Target, phosphopantetheine adenylyltransferase: MKPKYHRVAVGGTFDILHEGHKLLLKKCFEVGGEVVIGITSDKLARFKAHYVPPLKDRIKTLQNFLQSIGVSDRAQIVVLEDPYGPTISDKDISAIVVSEETLPRALEINRIRRSRGLPPLDVIVVSLVKDSDLRPLSAAKIRRGEHAWRSFISD

Starting design, a 93-residue minibinder: MSLAKYVELISEMEPKSKEDLEMMLDIFRAIFGVSLEDLSSKKPQEVEANGRKYKVKVAKKKDGSKYIVAFNSKGEPVGQVKIPPKFAKLYDF

Predicted structure:
Amino acid sequence: MKPKYHRVAVGGTFDILHEGHKLLLKKCFEVGGEVVIGITSDKLARFKAHYVPPLKDRIKTLQNFLQSIGVSDRAQIVVLEDPYGPTISDKDISAIVVSEETLPRALEINRIRRSRGLPPLDVIVVSLVKDSDLRPLSAAKIRRGEHAWRSFISD
Amino acid sequence: MSLAKYVELISEMEPKSKEDLEMMLDIFRAIFGVSLEDLSSKKPQEVEANGRKYKVKVAKKKDGSKYIVAFNSKGEPVGQVKIPPKFAKLYDF
Repeated sequence: MKPKYHRVAVGGTFDILHEGHKLLLKKCFEVGGEVVIGITSDKLARFKAHYVPPLKDRIKTLQNFLQSIGVSDRAQIVVLEDPYGPTISDKDISAIVVSEETLPRALEINRIRRSRGLPPLDVIVVSLVKDSDLRPLSAAKIRRGEHAWRSFISD
Repeated sequence: MSLAKYVELISEMEPKSKEDLEMMLDIFRAIFGVSLEDLSSKKPQEVEANGRKYKVKVAKKKDGSKYIVAFNSKGEPVGQVKIPPKFAKLYDF
């Protein structure tokens, strides 16, 4: 099976490798042939509002998980000294996997990439929040003459 | 912020700049799992994102604007991006 993307990025502090982190990582290896995993340095992690284990421990936990799902040889772990890492410069990265929380970072990365003449990354969002059903566009929007979608009905 | 809130925001906005539109399209594509290649095909696209199926359609309006609209499996519109006429020429779809 050929993955959709050659190189996919994902980033985080990975302070405790909870189920949300595992879902993001599994998605990366589902869609990417190689995955660049950015993990925040201890220096960068100090700005967190909670305790963050030392980088060495976080890397070990991450490596153990990657081994447990058989993808270690497809993973490149990169220590991040800034929020963007290789995503704003590496032409071979073509997608980034994010959650609701980290989606704004991906939008900022794409703004920077565009300003540098680089193609934007495909942004892949994994929903970590239960009951994230999208609601139909409101009747008020329809009644106010936001009729854009109604033209699809008659044809 | 939830995905639903992101979708509400971009569905109610009219972009004031190219940069706003690029951000709105990035959000729309990320949430509904649609690539630029899919949109450029000009065919309705059936996509799946976060365990839900959507159909994404593009409409061109007489005033030169374009709308990208996502419909749920019941055929109800759940998200959109308006591309005003001054930016519509930037896109093939």

The site combined a helical stretch of the target (E100 to R114), a strand carrying D122, V123 and V125, a loop around L134 and L137, and a patch around W149 and F152. The binder's first two helices covered the helical stretch and strand, while its own strands and loops met much of the rest. All structures and outcomes here were computed rather than measured, with each effect resting on a model's assessment of the interface.

## Variant 1: A30M and I31L

In the binder's second helix, A30 rested against target V123, while I31 had no consistent partner. Together, A30M and I31L severely compromised the predicted affinity. The variant could not be placed reliably on the target. Methionine may have been too large for the space beside V123, though neither substitution was tested alone.

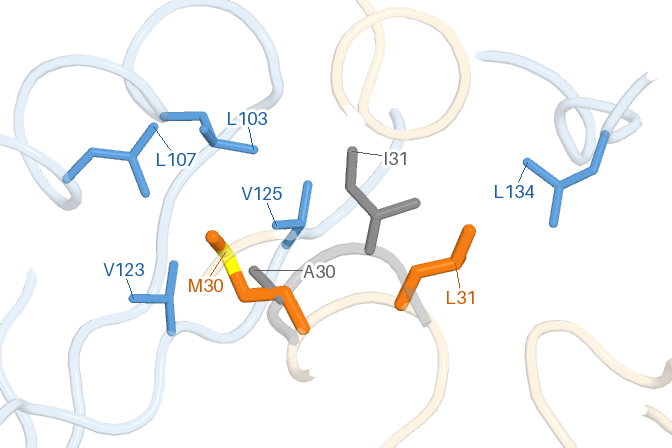
Binder A30M and I31L are shown with old side chains in gray, new ones in orange, and target residues including L107, V123 and V125 in blue. These views use one predicted model apiece and draw its polar contacts as dashes; the description keeps to bonds found in a majority of the models.

## Variant 2: R29H and K61M

Binder R29, in the second helix, formed a salt bridge with target D122 but lay near the like charge of R114. Binder K61, in the second strand, touched target A148. With R29H and K61M, the binder was predicted to bind about as before, and the starting design was kept.

H29 packed against target D122, and M61 reached A148, W149 and F152. The extra nonpolar contact may have been offset by the lost salt bridge and by binder N50 losing its hydrogen bond to target V125 and its packing on S127.

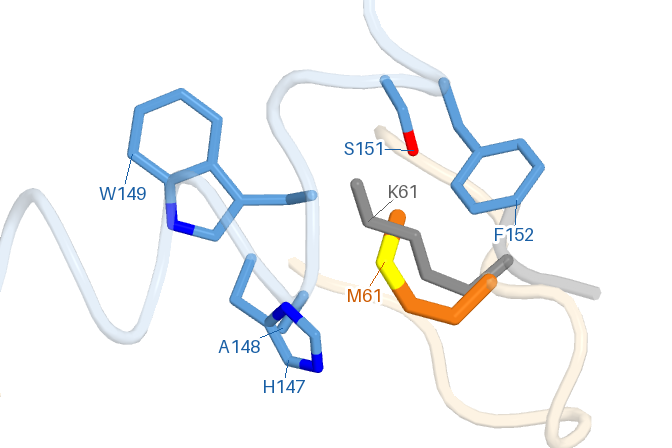
Binder K61M is shown with target A148, W149 and F152.

## Variant 3: L3A and D26G

L3, in the binder's first helix, lay against target E100, V125 and S127. D26, in the second, hydrogen-bonded to target N110 and paired with R114. The L3A and D26G variant was expected to bind far more weakly than the starting design. No dependable complex emerged. Both substitutions removed interacting atoms, and glycine also tends to destabilize helices, so either could have been responsible.

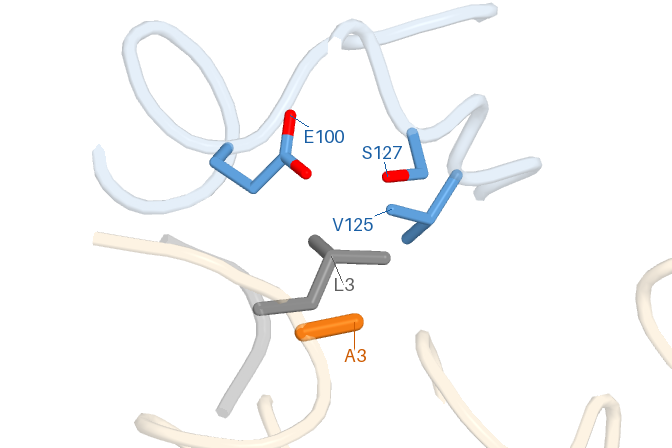
Binder L3A is shown with target E100, V125 and S127.

## Variant 4: R29H, F32S, V58H and V78E

Binder F32 (second helix) and V78 (fourth strand) both contacted target L134, with V78 also meeting R135. Binder R29 paired with target D122, and V58 grazed F152. Introducing R29H, F32S, V58H and V78E sharply reduced the modelled affinity. The binding mode became uncertain. Since R29H had been tolerated in variant 2, the likelier cause was replacing nonpolar groups around target L134 with polar or charged ones.

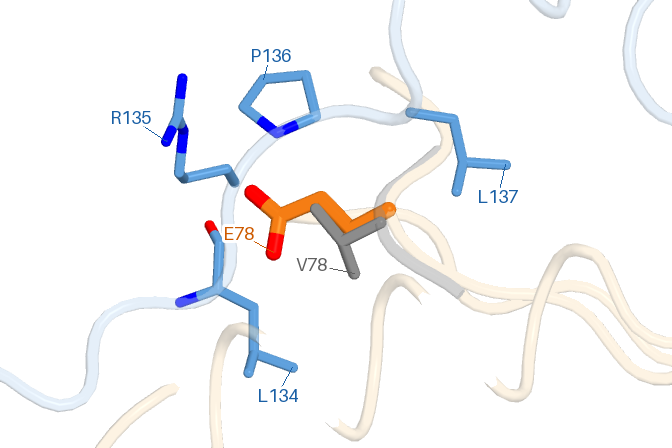
Binder V78E, laid onto the earlier design's pose, is shown with target L134, R135, P136 and L137.

## Variant 5: Y6L and Q80A

Binder Y6, in the first helix, covered target L103 and P104, while Q80, in the fourth strand, touched target L137. Y6L and Q80A made predicted binding much worse. L6 only brushed L103, A80 hardly reached L137, and binder R52 stopped packing on target D133. The smaller side chains apparently could not span the same gaps.

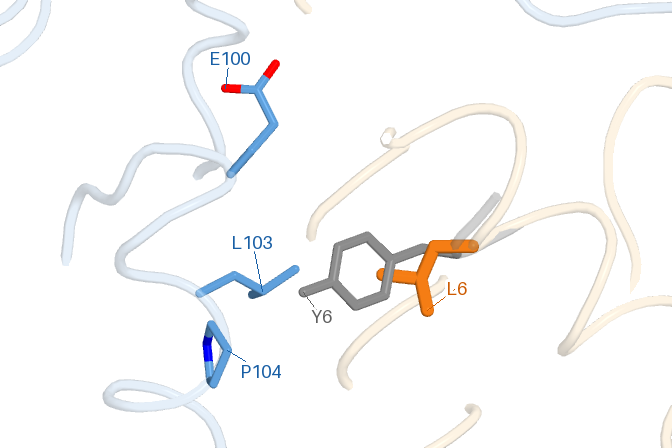
Binder Y6L is shown with target E100, L103 and P104.

## Variant 6: E22L and Y67R

Binder E22, in the second helix, packed against target R114 and formed a salt bridge with it. Y67, in the third strand, touched target A148. The E22L and Y67R variant showed stronger computed binding and became the best design so far.

L22 still lay against R114, R67 had no regular partner, and binder L9 and D20 gained contacts with target A148 and W149, respectively. Leucine may have suited the hydrocarbon stem of R114, but the gain could also have come from rearrangement around A148.

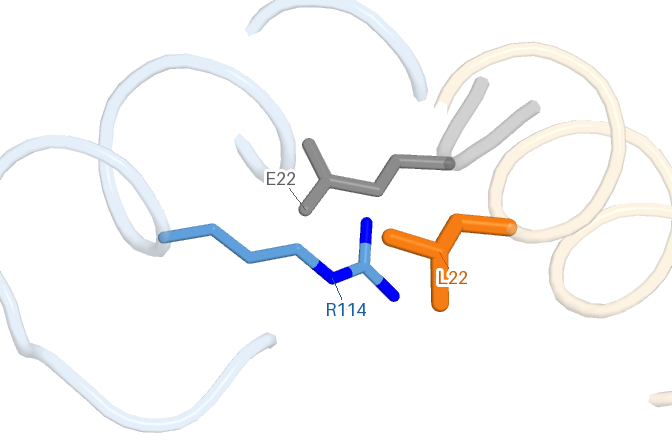
Binder E22L is shown with target R114.

## Variant 7: Y6L, L9E, P15A and S35T

In the best design so far, binder Y6 hydrogen-bonded to the backbone of target E100 and packed against E100, L103 and F152. Its helix neighbour L9 met target A148, W149 and F152, while loop residues P15 and S35 made no lasting contact. Y6L, L9E, P15A and S35T together greatly compromised the predicted affinity.

The binder shifted, L6 barely reached target L103, and E9 disengaged. A15 stayed clear, and T35 only skimmed target K4 and D122. Losing the tyrosine ring and presenting a charge to a nonpolar patch were both plausible causes.

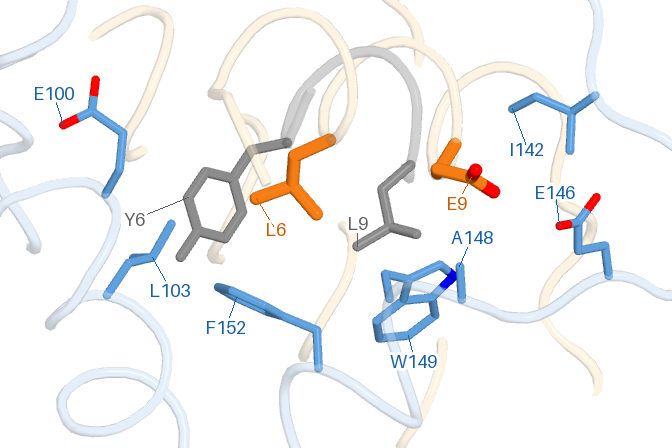
Binder Y6L and L9E are shown with target E100, L103, A148, W149 and F152.

## Variant 8: N50D and V78N

Binder loop residue N50 hydrogen-bonded to the backbone of target V125 and S127, and V78 sat against target L134 and R135. With N50D and V78N, the binder was predicted to bind worse than the best design so far.

D50 kept only a glancing contact with S127, and N78 retained only L134. New contacts elsewhere did not compensate. Unlike asparagine, a charged aspartate side chain cannot donate a hydrogen bond, which may explain the lost link to the target backbone.

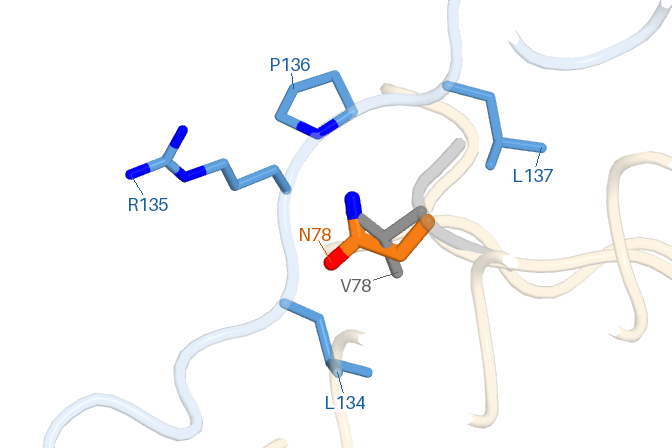
Binder V78N is shown with target L134, R135, P136 and L137.

## Variant 9: A30K and P77V

Binder A30 faced target V123. Loop residue P77 packed on target L137, and their backbones shared a hydrogen bond. The A30K and P77V variant was expected to bind far more weakly than the best design so far. It had no credible placement. Lysine may have crowded V123, as suspected for methionine, while valine may have loosened a loop shaped by proline.

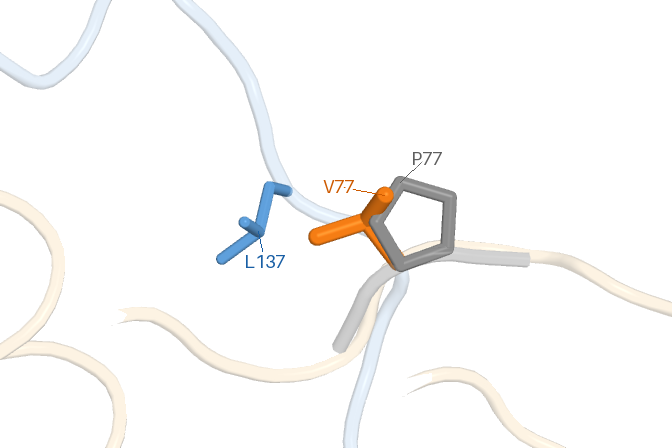
Binder P77V, laid onto the earlier design's pose, is shown with target L137.

## Variant 10: L9E, M23L, M24Q and K57L

The binder's helical residues L9, M23 and M24 all touched target W149, with L9 also on A148 and F152, and M23 on L107. Binder K57 had no stable partner. Introducing L9E, M23L, M24Q and K57L lowered the modelled affinity.

In a shifted pose, E9 and Q24 lost contact, L23 kept only target L107, and L57 picked up W149. The polar replacements probably suited this aromatic patch poorly.

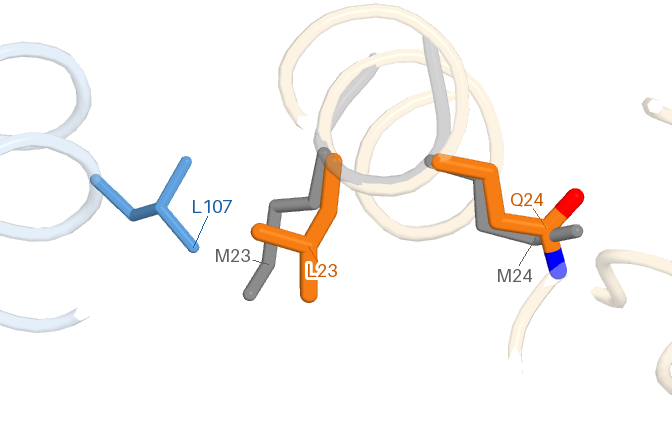
Binder M23L and M24Q are shown with target L107, with the old binder laid onto the new pose.

## Variant 11: Y6R, E12D, F32Y and V78N

In the binder's first helix, Y6 engaged target E100, L103 and F152, and E12 met K141, I142 and G145, hydrogen-bonding to the G145 backbone. Binder F32 and V78 both touched target L134. Y6R, E12D, F32Y and V78N made predicted binding far worse.

The binder moved, leaving R6 and N78 in marginal contact with target E100 and L134, and D12 and Y32 without partners. Reduced nonpolar packing and aspartate's shorter reach may both have contributed.

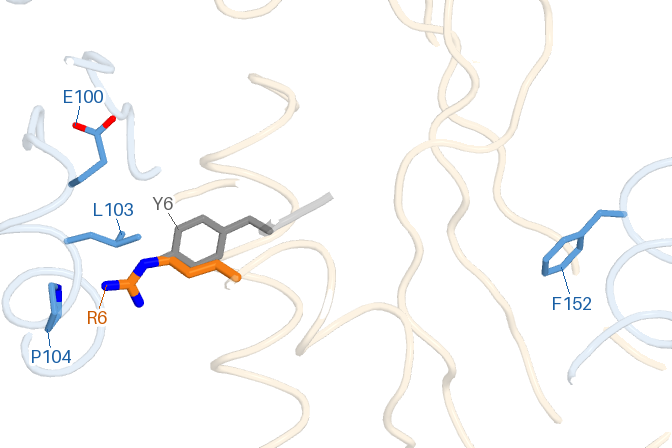
Binder Y6R is shown with target E100, L103, P104 and F152.

## Variant 12: E76L and V78H

Binder loop residue E76 leaned on target P136, and V78 on target L134 and R135. The E76L and V78H variant showed computed binding on par with the best design so far and was not carried forward.

The pose shifted, with L76 still on P136 and H78 against R135 and P136. Histidine's ring may have provided substitute packing, while gains and losses elsewhere seemed to balance.

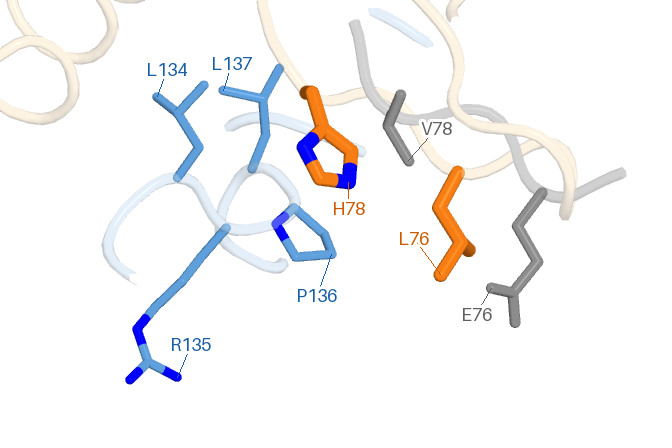
Binder V78H and E76L are shown with target L134, R135, P136 and L137.

## Variant 13: I27L and K57R

Binder I27, in the second helix, contacted target L107 and W149, while K57, in the second strand, remained unengaged. I27L and K57R improved the predicted affinity, and both were carried forward.

L27 packed on target L103 and L107, and binder E19 gained a salt bridge with target R111. Since R57 made no consistent contact, a better fit between the leucines was the more direct explanation, though it was not isolated.

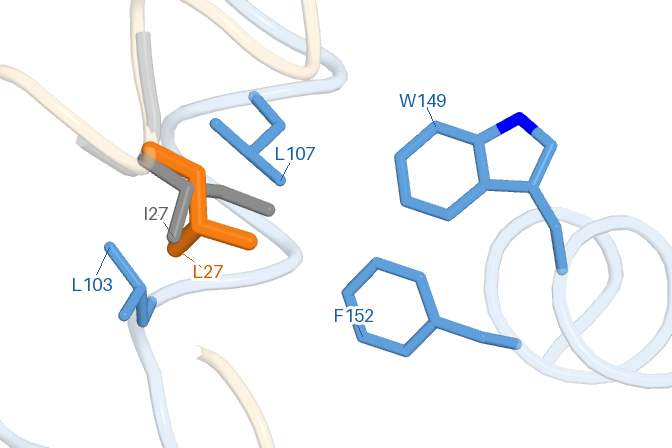
Binder I27L is shown with target L103, L107, W149 and F152.

## Variant 14: K5E, V7A, G33N and S73E

In the binder's first helix, V7 touched target L134, while K5, like loop residues G33 and S73, had no regular partner. With K5E, V7A, G33N and S73E, the binder was predicted to bind better, making this the best design so far.

E5 only brushed target R135, A7 grazed L134, and N33 and E73 stayed unengaged, so their own contacts did not explain the gain. Binder E8, however, gained a salt bridge with target R135, and S11 now met L137. The first helix may have settled more favorably against the target loop.

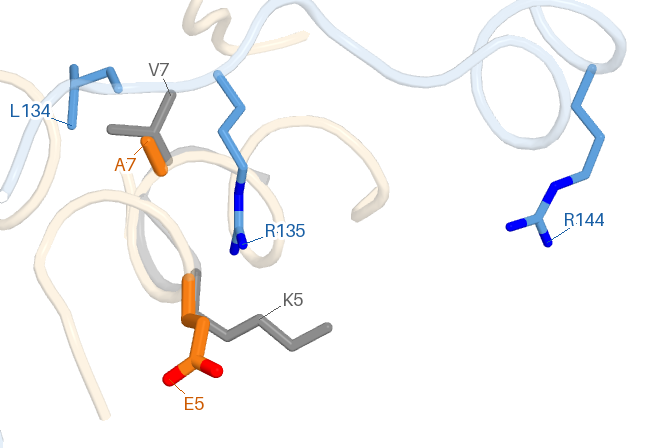
Binder V7A and K5E are shown with target L134, R135 and R144.

## Variant 15: R29L, Y54F, I68W and P77A

Binder R29 paired with target D122, Y54 in the second strand touched L134, and P77 held L137. Binder I68, in the third strand, made no lasting contact. The R29L, Y54F, I68W and P77A variant was expected to bind far more weakly than the best design so far. No reliable complex was obtained. Possible causes included the lost charge pair, a looser loop without proline, and tryptophan straining the binder's fold.

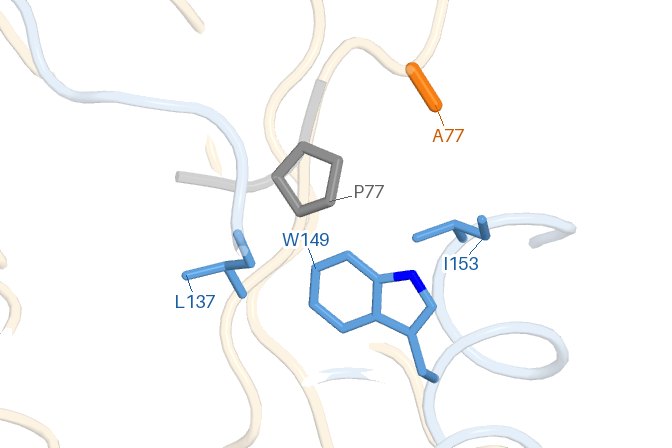
Binder P77A, laid onto the earlier design's pose, is shown with target L137, W149 and I153.

## The final design and what the target favored

Variant 14 was the best overall, with far better predicted binding than the start and a confidently modelled interface. It carried K5E, V7A, E22L, I27L, G33N, K57R, Y67R and S73E.

Final sequence: MSLAEYAELISEMEPKSKEDLLMMLDLFRAIFNVSLEDLSSKKPQEVEANGRKYKVRVAKKKDGSKRIVAFNEKGEPVGQVKIPPKFAKLYDF

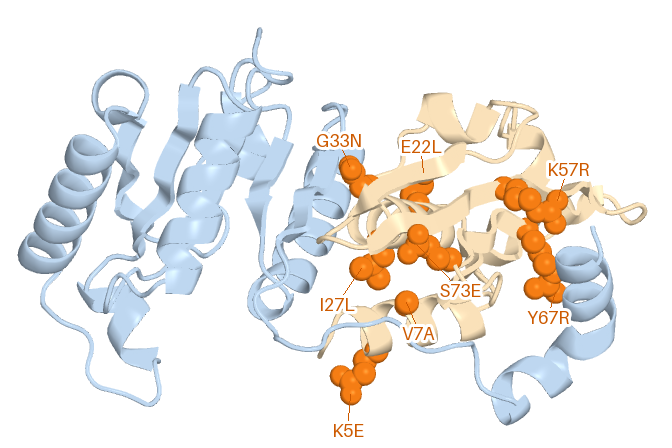
The final complex is shown with the target in pale blue, the binder in pale orange, and side chains that differ from the start as orange spheres.

Substitutions always came in groups, so preferences at single positions remained inferences. Against the target's helical stretch, the predictions favored nonpolar packing supported by polar links: binder Y6 on target E100, L103 and P104, L27 on L103 and L107, and L22 on R114. Acidic D26 and E19 on the binder paired with target R114 and R111.

Along the target strand, they favored binder L3 on V125, a small A30 against V123, and the amide of N50 bonded to the backbone. Binder R29 paired with target D122, although histidine was tolerated. At the target loop, they favored binder F32, Y54 and V78 around L134, P77 on L137, and acidic E8 beside R135 and K141.

The predictions argued against replacing binder Y6 or P77, enlarging A30, trimming L3 and D26 together, or putting a negative charge at 9 or 50. Variants with a more polar residue at 32, or glutamate or asparagine at 78, also fared poorly, whereas histidine at 78 was tolerated alongside E76L.